# Shaping a nanobody against an AraC family regulator

The target is an AraC family transcriptional regulator from Pseudomonadota, possibly just one domain of it.

Target sequence: MLRVARALIDDPADARAIDAWAALACVSERTLSRRFVEETGFSFRVWRQRAKLMRALEMLAEGQAVTTIALDLGYATASGFIALFRRTFGEPPAAYRADVIDAGRVDP

Starting nanobody, numbered sequentially rather than by an antibody scheme: EVQVVESGGGLVQPGGSLRLSCAASGFNFGGFIVFMGWYRQAPGNQHERVAIISYYGTTEYPDSVKGRFTISRDNAKNTGYLQMNSLKSEDTAVYYCAARLLGVGLRSYWGQGTQVTVSS

All structures and outcomes here are computed predictions, and none has been measured in an experiment.

## CDR2 and the target surface around Asp10 and Glu58

Q: The starting nanobody is the current lead. What does the mutation Ser54Asp do in its CDR2?

A: This candidate is predicted to bind worse and is dropped. Binder Ser54 hydrogen-bonds to target Glu58, so aspartate probably brings two negative charges together. The candidate cannot be placed reliably on the target, leaving its new contacts unknown.

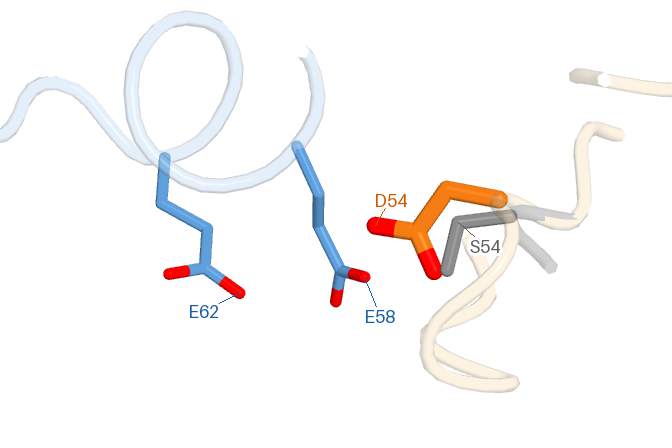
Ser54Asp overlaid on the earlier pose near target Glu58 and Glu62, with the old side chain gray, the new one orange and target residues blue. Here and below, any dashes link polar atoms that lie close in one sampled model; the text follows the consensus of the predictions, so the two can differ.

Q: How does Tyr55Leu in CDR2 fare with Arg100Gly and Leu106Lys in CDR3?

A: The combination is predicted to be damaging. Binder Tyr55 lies against target Ile9 and Met54 and hydrogen-bonds to Asp10. Binder Arg100 hydrogen-bonds to target Tyr96, and binder Leu106 meets target Leu57, Phe89 and Tyr96. No dependable pose emerges. Lost hydrogen bonds and a charge in a greasy patch could both contribute.

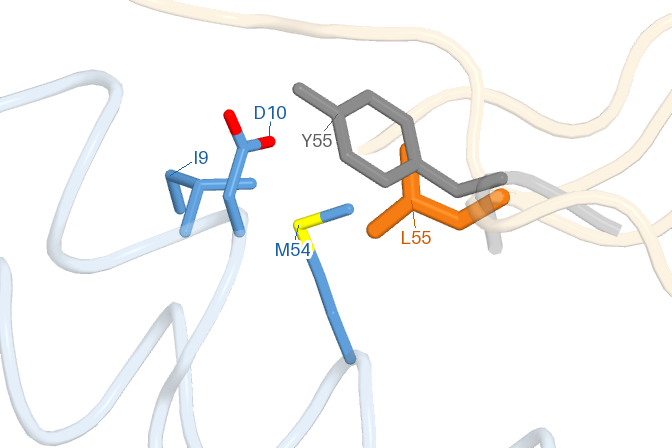
Tyr55Leu overlaid on the earlier pose beside target Ile9, Asp10 and Met54.

Q: What happens with Tyr56Ile in CDR2?

A: Binding is predicted to be worse. Binder Tyr56 hydrogen-bonds to the backbone of target Ile9 and rests against Asp10, Pro12, Arg55 and Glu58. The new pose is uncertain, but the shorter isoleucine side chain cannot supply that bond.

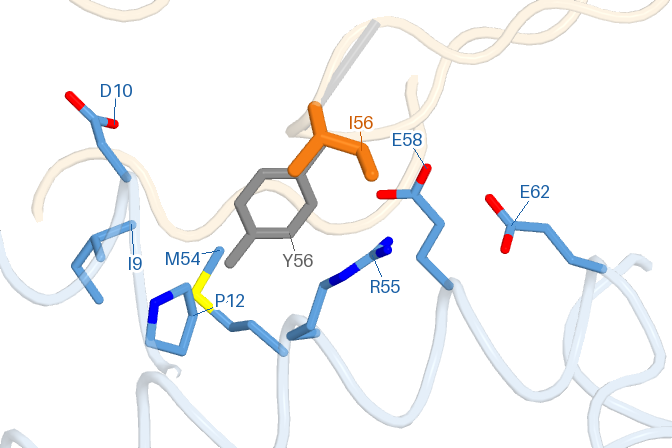
Tyr56Ile overlaid on the earlier pose among target Ile9, Asp10, Pro12, Arg55 and Glu58.

Q: What about Tyr56Asp at the same position?

A: It too is predicted to bind worse, again without a reliable pose. Aspartate lacks the ring's reach and may be repelled by target Asp10 and Glu58. The starting nanobody remains the current lead.

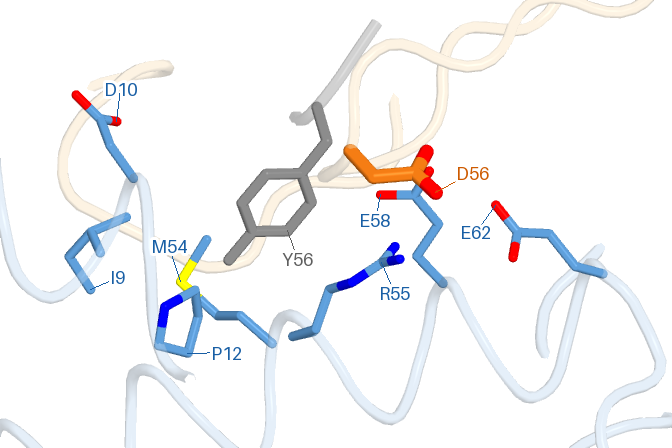
Tyr56Asp overlaid on the earlier pose near target Asp10, Arg55 and Glu58.

## CDR3 and the target surface around Phe89

Q: What does Arg107Lys do in CDR3?

A: It is predicted to be tolerated, but brings no gain and is not kept. Neither positively charged side chain makes lasting contact with the target. Elsewhere, binder Arg100 gains a hydrogen bond to the backbone of target Val100, without evident benefit.

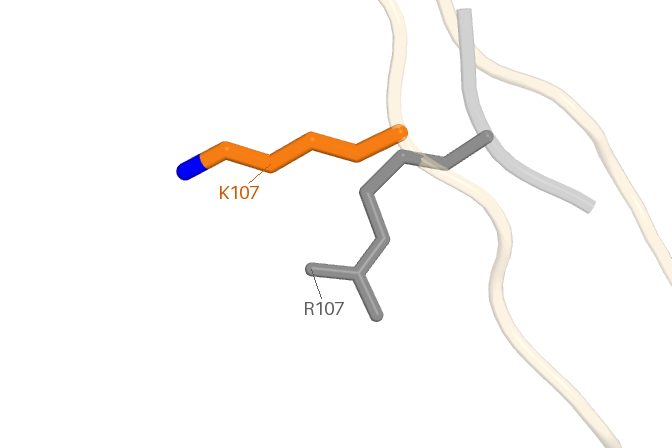
Arg107Lys, with no target residue near enough to draw.

Q: How does Leu106Val in CDR3 fare?

A: Predicted binding is about the same, and the current lead stands. Leucine reaches target Leu57, Phe89 and Tyr96, while the shorter valine keeps only Phe89. Binder Leu102 also loses target Phe89. New contacts, from binder Val34 to target Met54 and binder Arg100 to target Tyr96, may compensate.

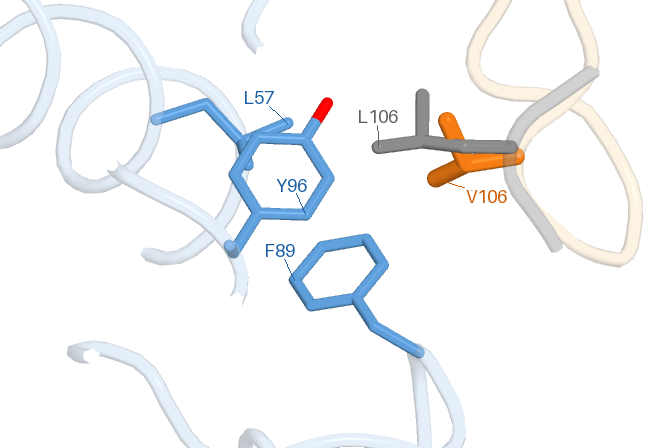
Leu106Val beside target Leu57, Phe89 and Tyr96.

Q: What happens with Leu102Phe in CDR3?

A: This candidate is predicted to bind far better and becomes the current lead. Phenylalanine keeps leucine's contacts with target Arg50, Met54 and Phe89, adds Leu53 and Thr88, and hydrogen-bonds through its backbone to Arg50. The broad ring probably fills this largely nonpolar site more completely. Binder Val34 also gains contact with target Met54, and binder Tyr55 a hydrogen bond to target Arg6.

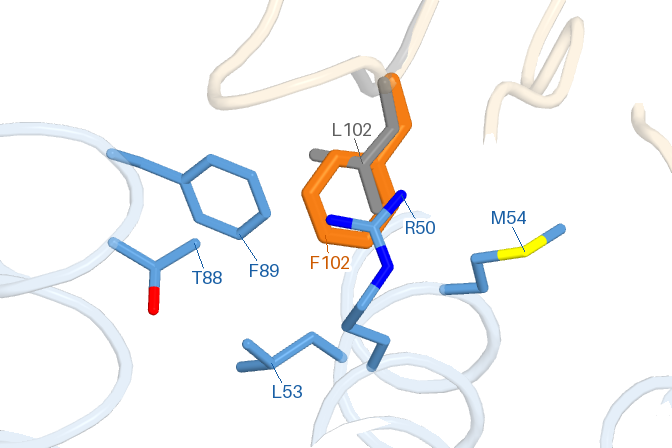
Leu102Phe among target Arg50, Leu53, Met54, Thr88 and Phe89.

## The three loops across the target's helices

Q: What comes of Phe29Ser and Phe32Ile in CDR1, with Glu60Asn in CDR2?

A: The set is predicted to be strongly advantageous, and all three join Leu102Phe in the current lead. Binder position 29 trades contacts with target Leu2, Ala5, Thr40 and Trp47 for a hydrogen bond to the Glu39 backbone. Binder Ile32 meets target Ile9, Trp47 and Met54, as phenylalanine did, while position 60 has no stable contact either way. Binder Phe35 loses target Ala61, and the bond to target Arg6 disappears. These contacts do not readily explain so large a gain, and no single mutation can take the credit.

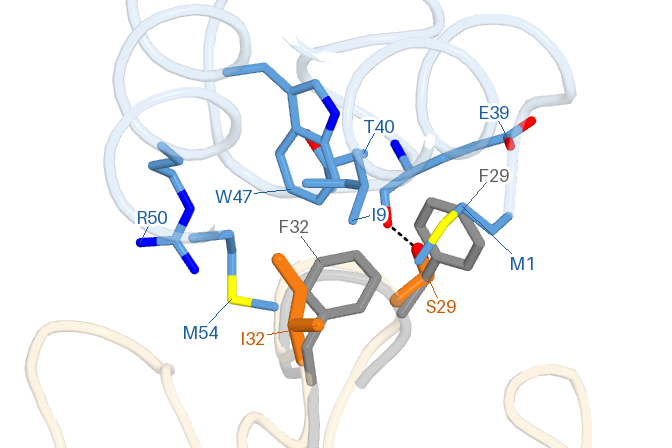
Phe29Ser and Phe32Ile near target Ile9, Glu39, Thr40, Trp47 and Met54.

Q: How do Tyr56Arg and Thr58Ser in CDR2 fare with Phe102Leu in CDR3?

A: The candidate is predicted to bind worse and is set aside. In a shifted pose, binder Arg56 hydrogen-bonds to the backbone of target Ile9 and Asp10 and forms a salt bridge with Glu58, though it sits near the positive Arg55. Binder Ser58 lacks threonine's hydrogen bond to target Glu58. Binder Leu102 gives up target Leu53 and Thr88, a likely cost given the earlier single mutation.

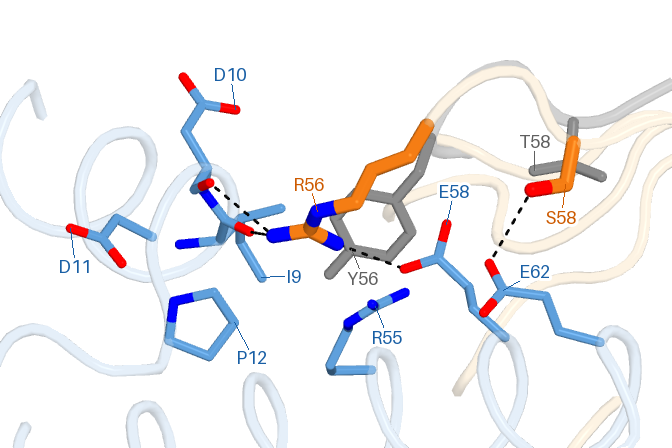
Tyr56Arg and Thr58Ser near target Ile9, Asp10, Arg55, Glu58 and Glu62.

Q: What follows from Ser29Tyr and Gly30Ser in CDR1, with Phe102Val in CDR3?

A: Predicted binding is far worse, and no trustworthy pose is found. In the current lead, binder Ser29 hydrogen-bonds to the backbone of target Glu39, and the backbones of binder Gly30 and Phe102 both bond to target Arg50. Valine is probably too small to replace the ring, and the bulkier CDR1 residues may distort their loop.

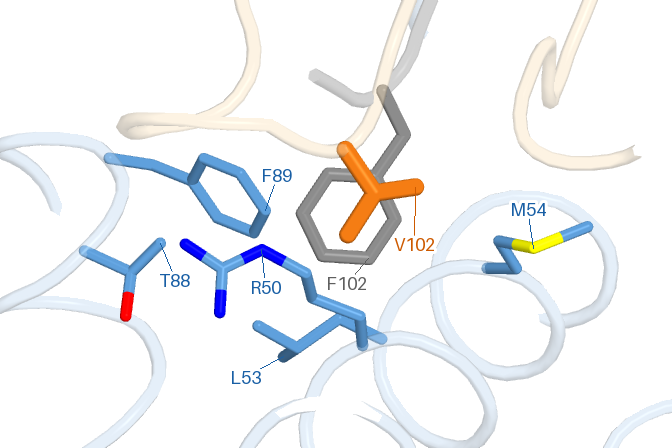
Phe102Val with target Arg50, Leu53, Met54, Thr88 and Phe89.

Q: What do Thr58Lys in CDR2 and Ala98Tyr and Ser108Ile in CDR3 do together?

A: They are predicted to be damaging. Binder position 58 exchanges its hydrogen bond to target Glu58 for simple contact there and a salt bridge with Glu62. Binder Tyr98 loses alanine's contact with target Val100, and binder Ile108 loses serine's hydrogen bond to that residue's backbone. Binder Ile52 lets go of it too, so losses at this patch may outweigh the new charge pair.

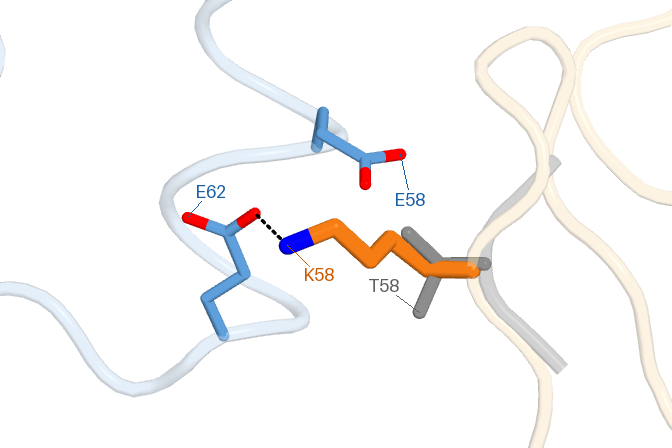
Thr58Lys beside target Glu58 and Glu62.

Q: How do Ser29Ala and Ile32Phe in CDR1 fare with Ala98Val in CDR3?

A: This candidate is predicted to bind worse. Binder Ala29 touches target Leu2 but has no hydroxyl for the Glu39 backbone, one plausible cause. Binder Phe32 keeps isoleucine's partners. Binder position 98 switches from target Val100 to Ile101, and binder Ile52 also loses target Val100.

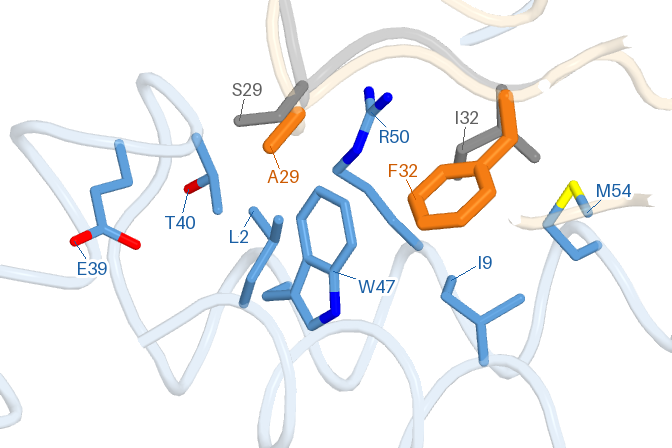
Ile32Phe and Ser29Ala near target Leu2, Ile9, Glu39, Trp47 and Met54.

Q: What happens with Asn28Thr and Phe35Val in CDR1, plus Thr58His in CDR2?

A: They are predicted to be tolerated, leaving the current lead in place. Binder position 28 only grazes target Thr40 either way, and binder position 35 moves from target Ala98 and Val100 to Ile101. Binder His58 lacks threonine's hydrogen bond to target Glu58, while framework Trp110 gains contact with target Val106. The lost interactions appear dispensable or compensated.

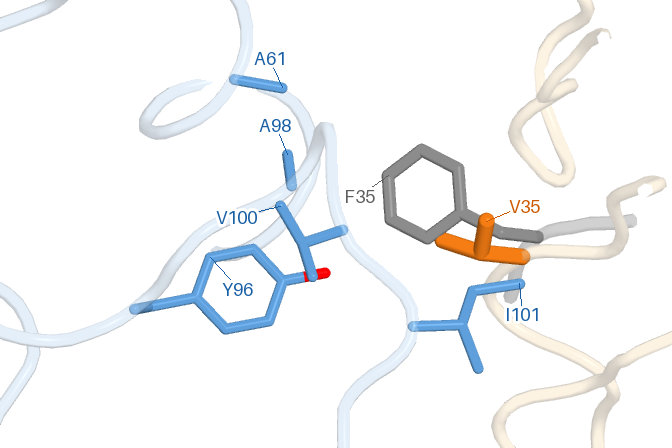
Phe35Val near target Ala98, Val100 and Ile101.

Q: What comes of Phe35Pro, Tyr55Arg and Phe102Leu, one in each loop?

A: The trio is predicted to be severely damaging. The pose shifts, and binder Leu102 meets target Ile9, Trp47, Arg50 and Ala51, away from Phe89. Binder Arg55 turns tyrosine's hydrogen bond with target Asp10 into a salt bridge but loses Met54, and binder Pro35 meets target Ile101. Binder Gly30, Ile32 and Val34 lose target Arg50, Met54 and Leu57, respectively. New framework contacts apparently cannot offset this disruption.

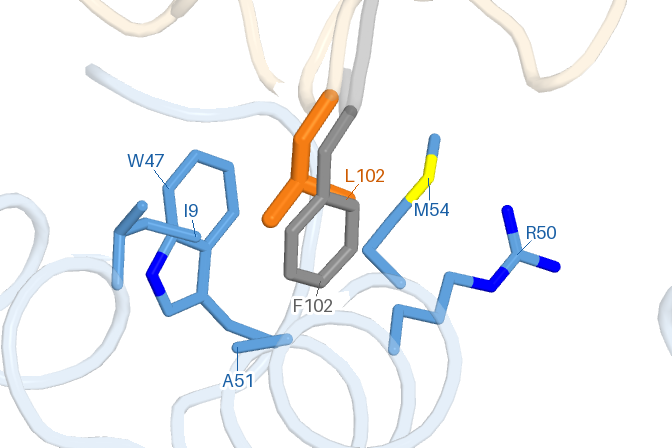
Phe102Leu, with the old binder overlaid on the new pose, near target Ile9, Trp47, Arg50 and Ala51.

## CDR3 and its neighbouring loops

Q: What does Val104Asp do in CDR3?

A: Predicted binding is essentially unchanged, and the mutation is not adopted. Valine only brushes target Arg50 and Thr88, and aspartate skims Phe42 and Thr88. The position is probably exposed enough to keep a charge in water.

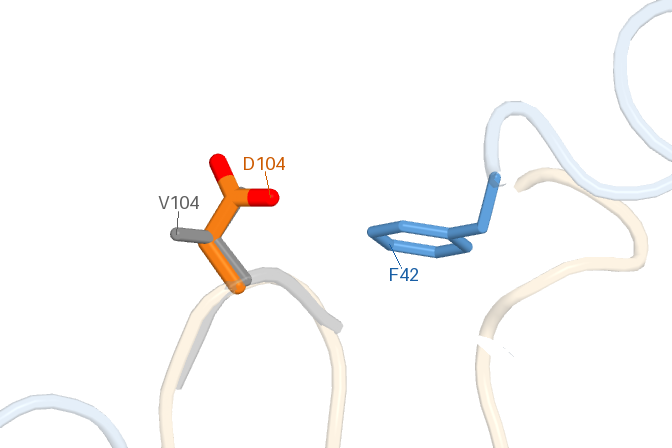
Val104Asp near target Phe42.

Q: How does Phe35Ile in CDR1 fare with Arg100His and Phe102Leu in CDR3?

A: The candidate is predicted to bind far worse. Binder Leu102 retains target Arg50 and Phe89 but loses Leu53, Met54 and Thr88. Contact with target Val100 fades at binder position 35 and firms up at binder position 100. Binder Gly30 loses its bond to target Arg50, and binder Leu106 loses target Leu57. A looser hydrophobic centre is a likely explanation.

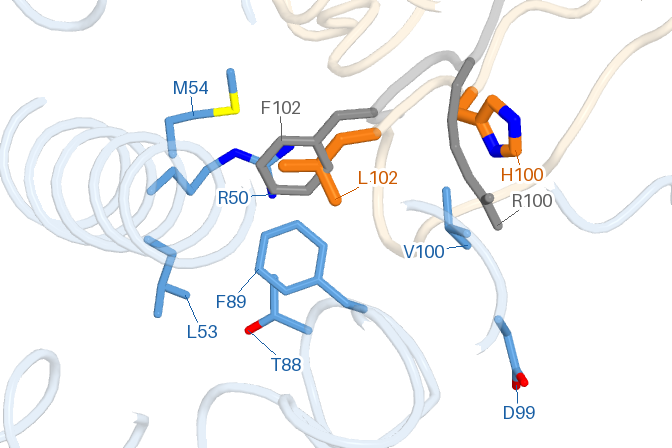
Phe102Leu and Arg100His with target Arg50, Met54, Phe89, Asp99 and Val100.

Q: What follows from Ser29Asp, Ile52Leu and Phe102Met, one in each loop?

A: Together they are predicted to be damaging. Binder Asp29 gains hydrogen bonds to the backbone of target Met1 and Leu2 but lies near the negative Glu39. Binder Leu52 loses isoleucine's contacts with target Asp99 and Val100. Binder Met102 loses target Leu53, Thr88 and the hydrogen bond to Arg50, suggesting that a flexible chain substitutes poorly for the ring.

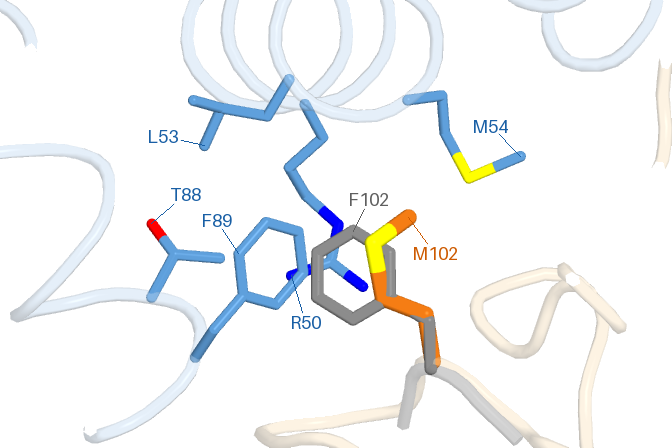
Phe102Met among target Arg50, Leu53, Met54, Thr88 and Phe89.

Q: What happens with Tyr56Arg and Thr58Val in CDR2, plus Ala98Leu in CDR3?

A: The set is predicted to be tolerated but does not displace the current lead. Binder Arg56 again bonds to the backbone of target Ile9 and Asp10 and pairs with Glu58, perhaps offsetting the hydrogen bond lost at binder position 58. Binder position 98 moves from target Val100 to Ala103. Binder Phe102 is intact here, which suggests that Phe102Leu hurt the earlier Tyr56Arg candidate.

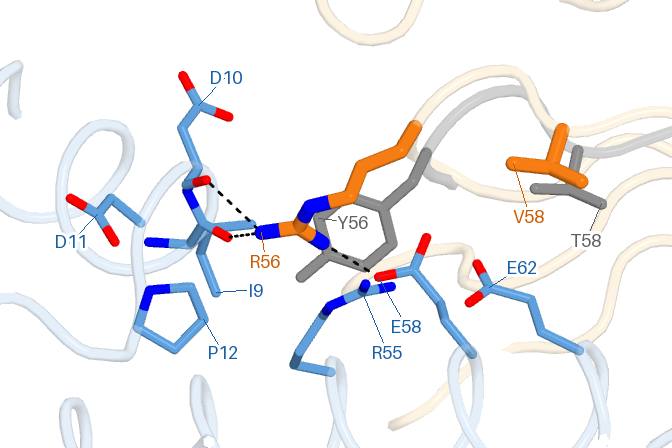
Tyr56Arg and Thr58Val near target Ile9, Asp10, Arg55, Glu58 and Glu62.

## The whole interface

The best design carries Phe29Ser, Phe32Ile, Glu60Asn and Leu102Phe. It is predicted to bind far better than the starting nanobody, with a confidently modelled interface.

Final sequence: EVQVVESGGGLVQPGGSLRLSCAASGFNSGGIIVFMGWYRQAPGNQHERVAIISYYGTTNYPDSVKGRFTISRDNAKNTGYLQMNSLKSEDTAVYYCAARLFGVGLRSYWGQGTQVTVSS

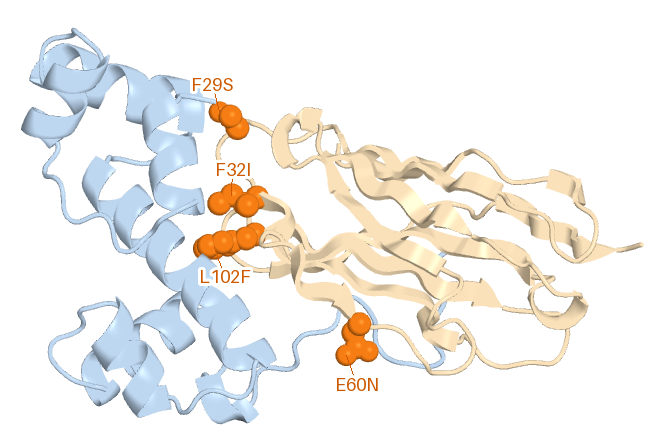
The final complex, with the target pale blue, the binder pale orange and side chains that differ from the start as orange spheres.

The predictions most clearly favor phenylalanine at binder position 102, against target Arg50, Leu53, Met54, Thr88 and Phe89. Every candidate replacing it with leucine, valine or methionine is predicted to bind worse, though each carries other mutations. Around it, the favored design sets nonpolar side chains at binder positions 32, 34 and 106, and holds target Arg50 through the backbones of binder Gly30, Phe102 and Gly103. Binder Ser29, Ile32 and Asn60 are favored as a group.

In CDR2, the predictions favor small, neutral Ser54 facing target Glu58, and a long hydrogen-bonding side chain at binder position 56: tyrosine, or arginine in one tolerated combination. Binder Tyr55 and the contacts of binder Ile52, Ala98 and Ser108 with target Val100 look worth preserving, though the evidence comes from combined mutations. Binder positions 28, 58, 104 and 107 accept some variation.

The predictions argue against aspartate at binder positions 54 and 56, near the target's acidic residues, against isoleucine at 56, and against giving up snug nonpolar contacts in exchange for a salt bridge.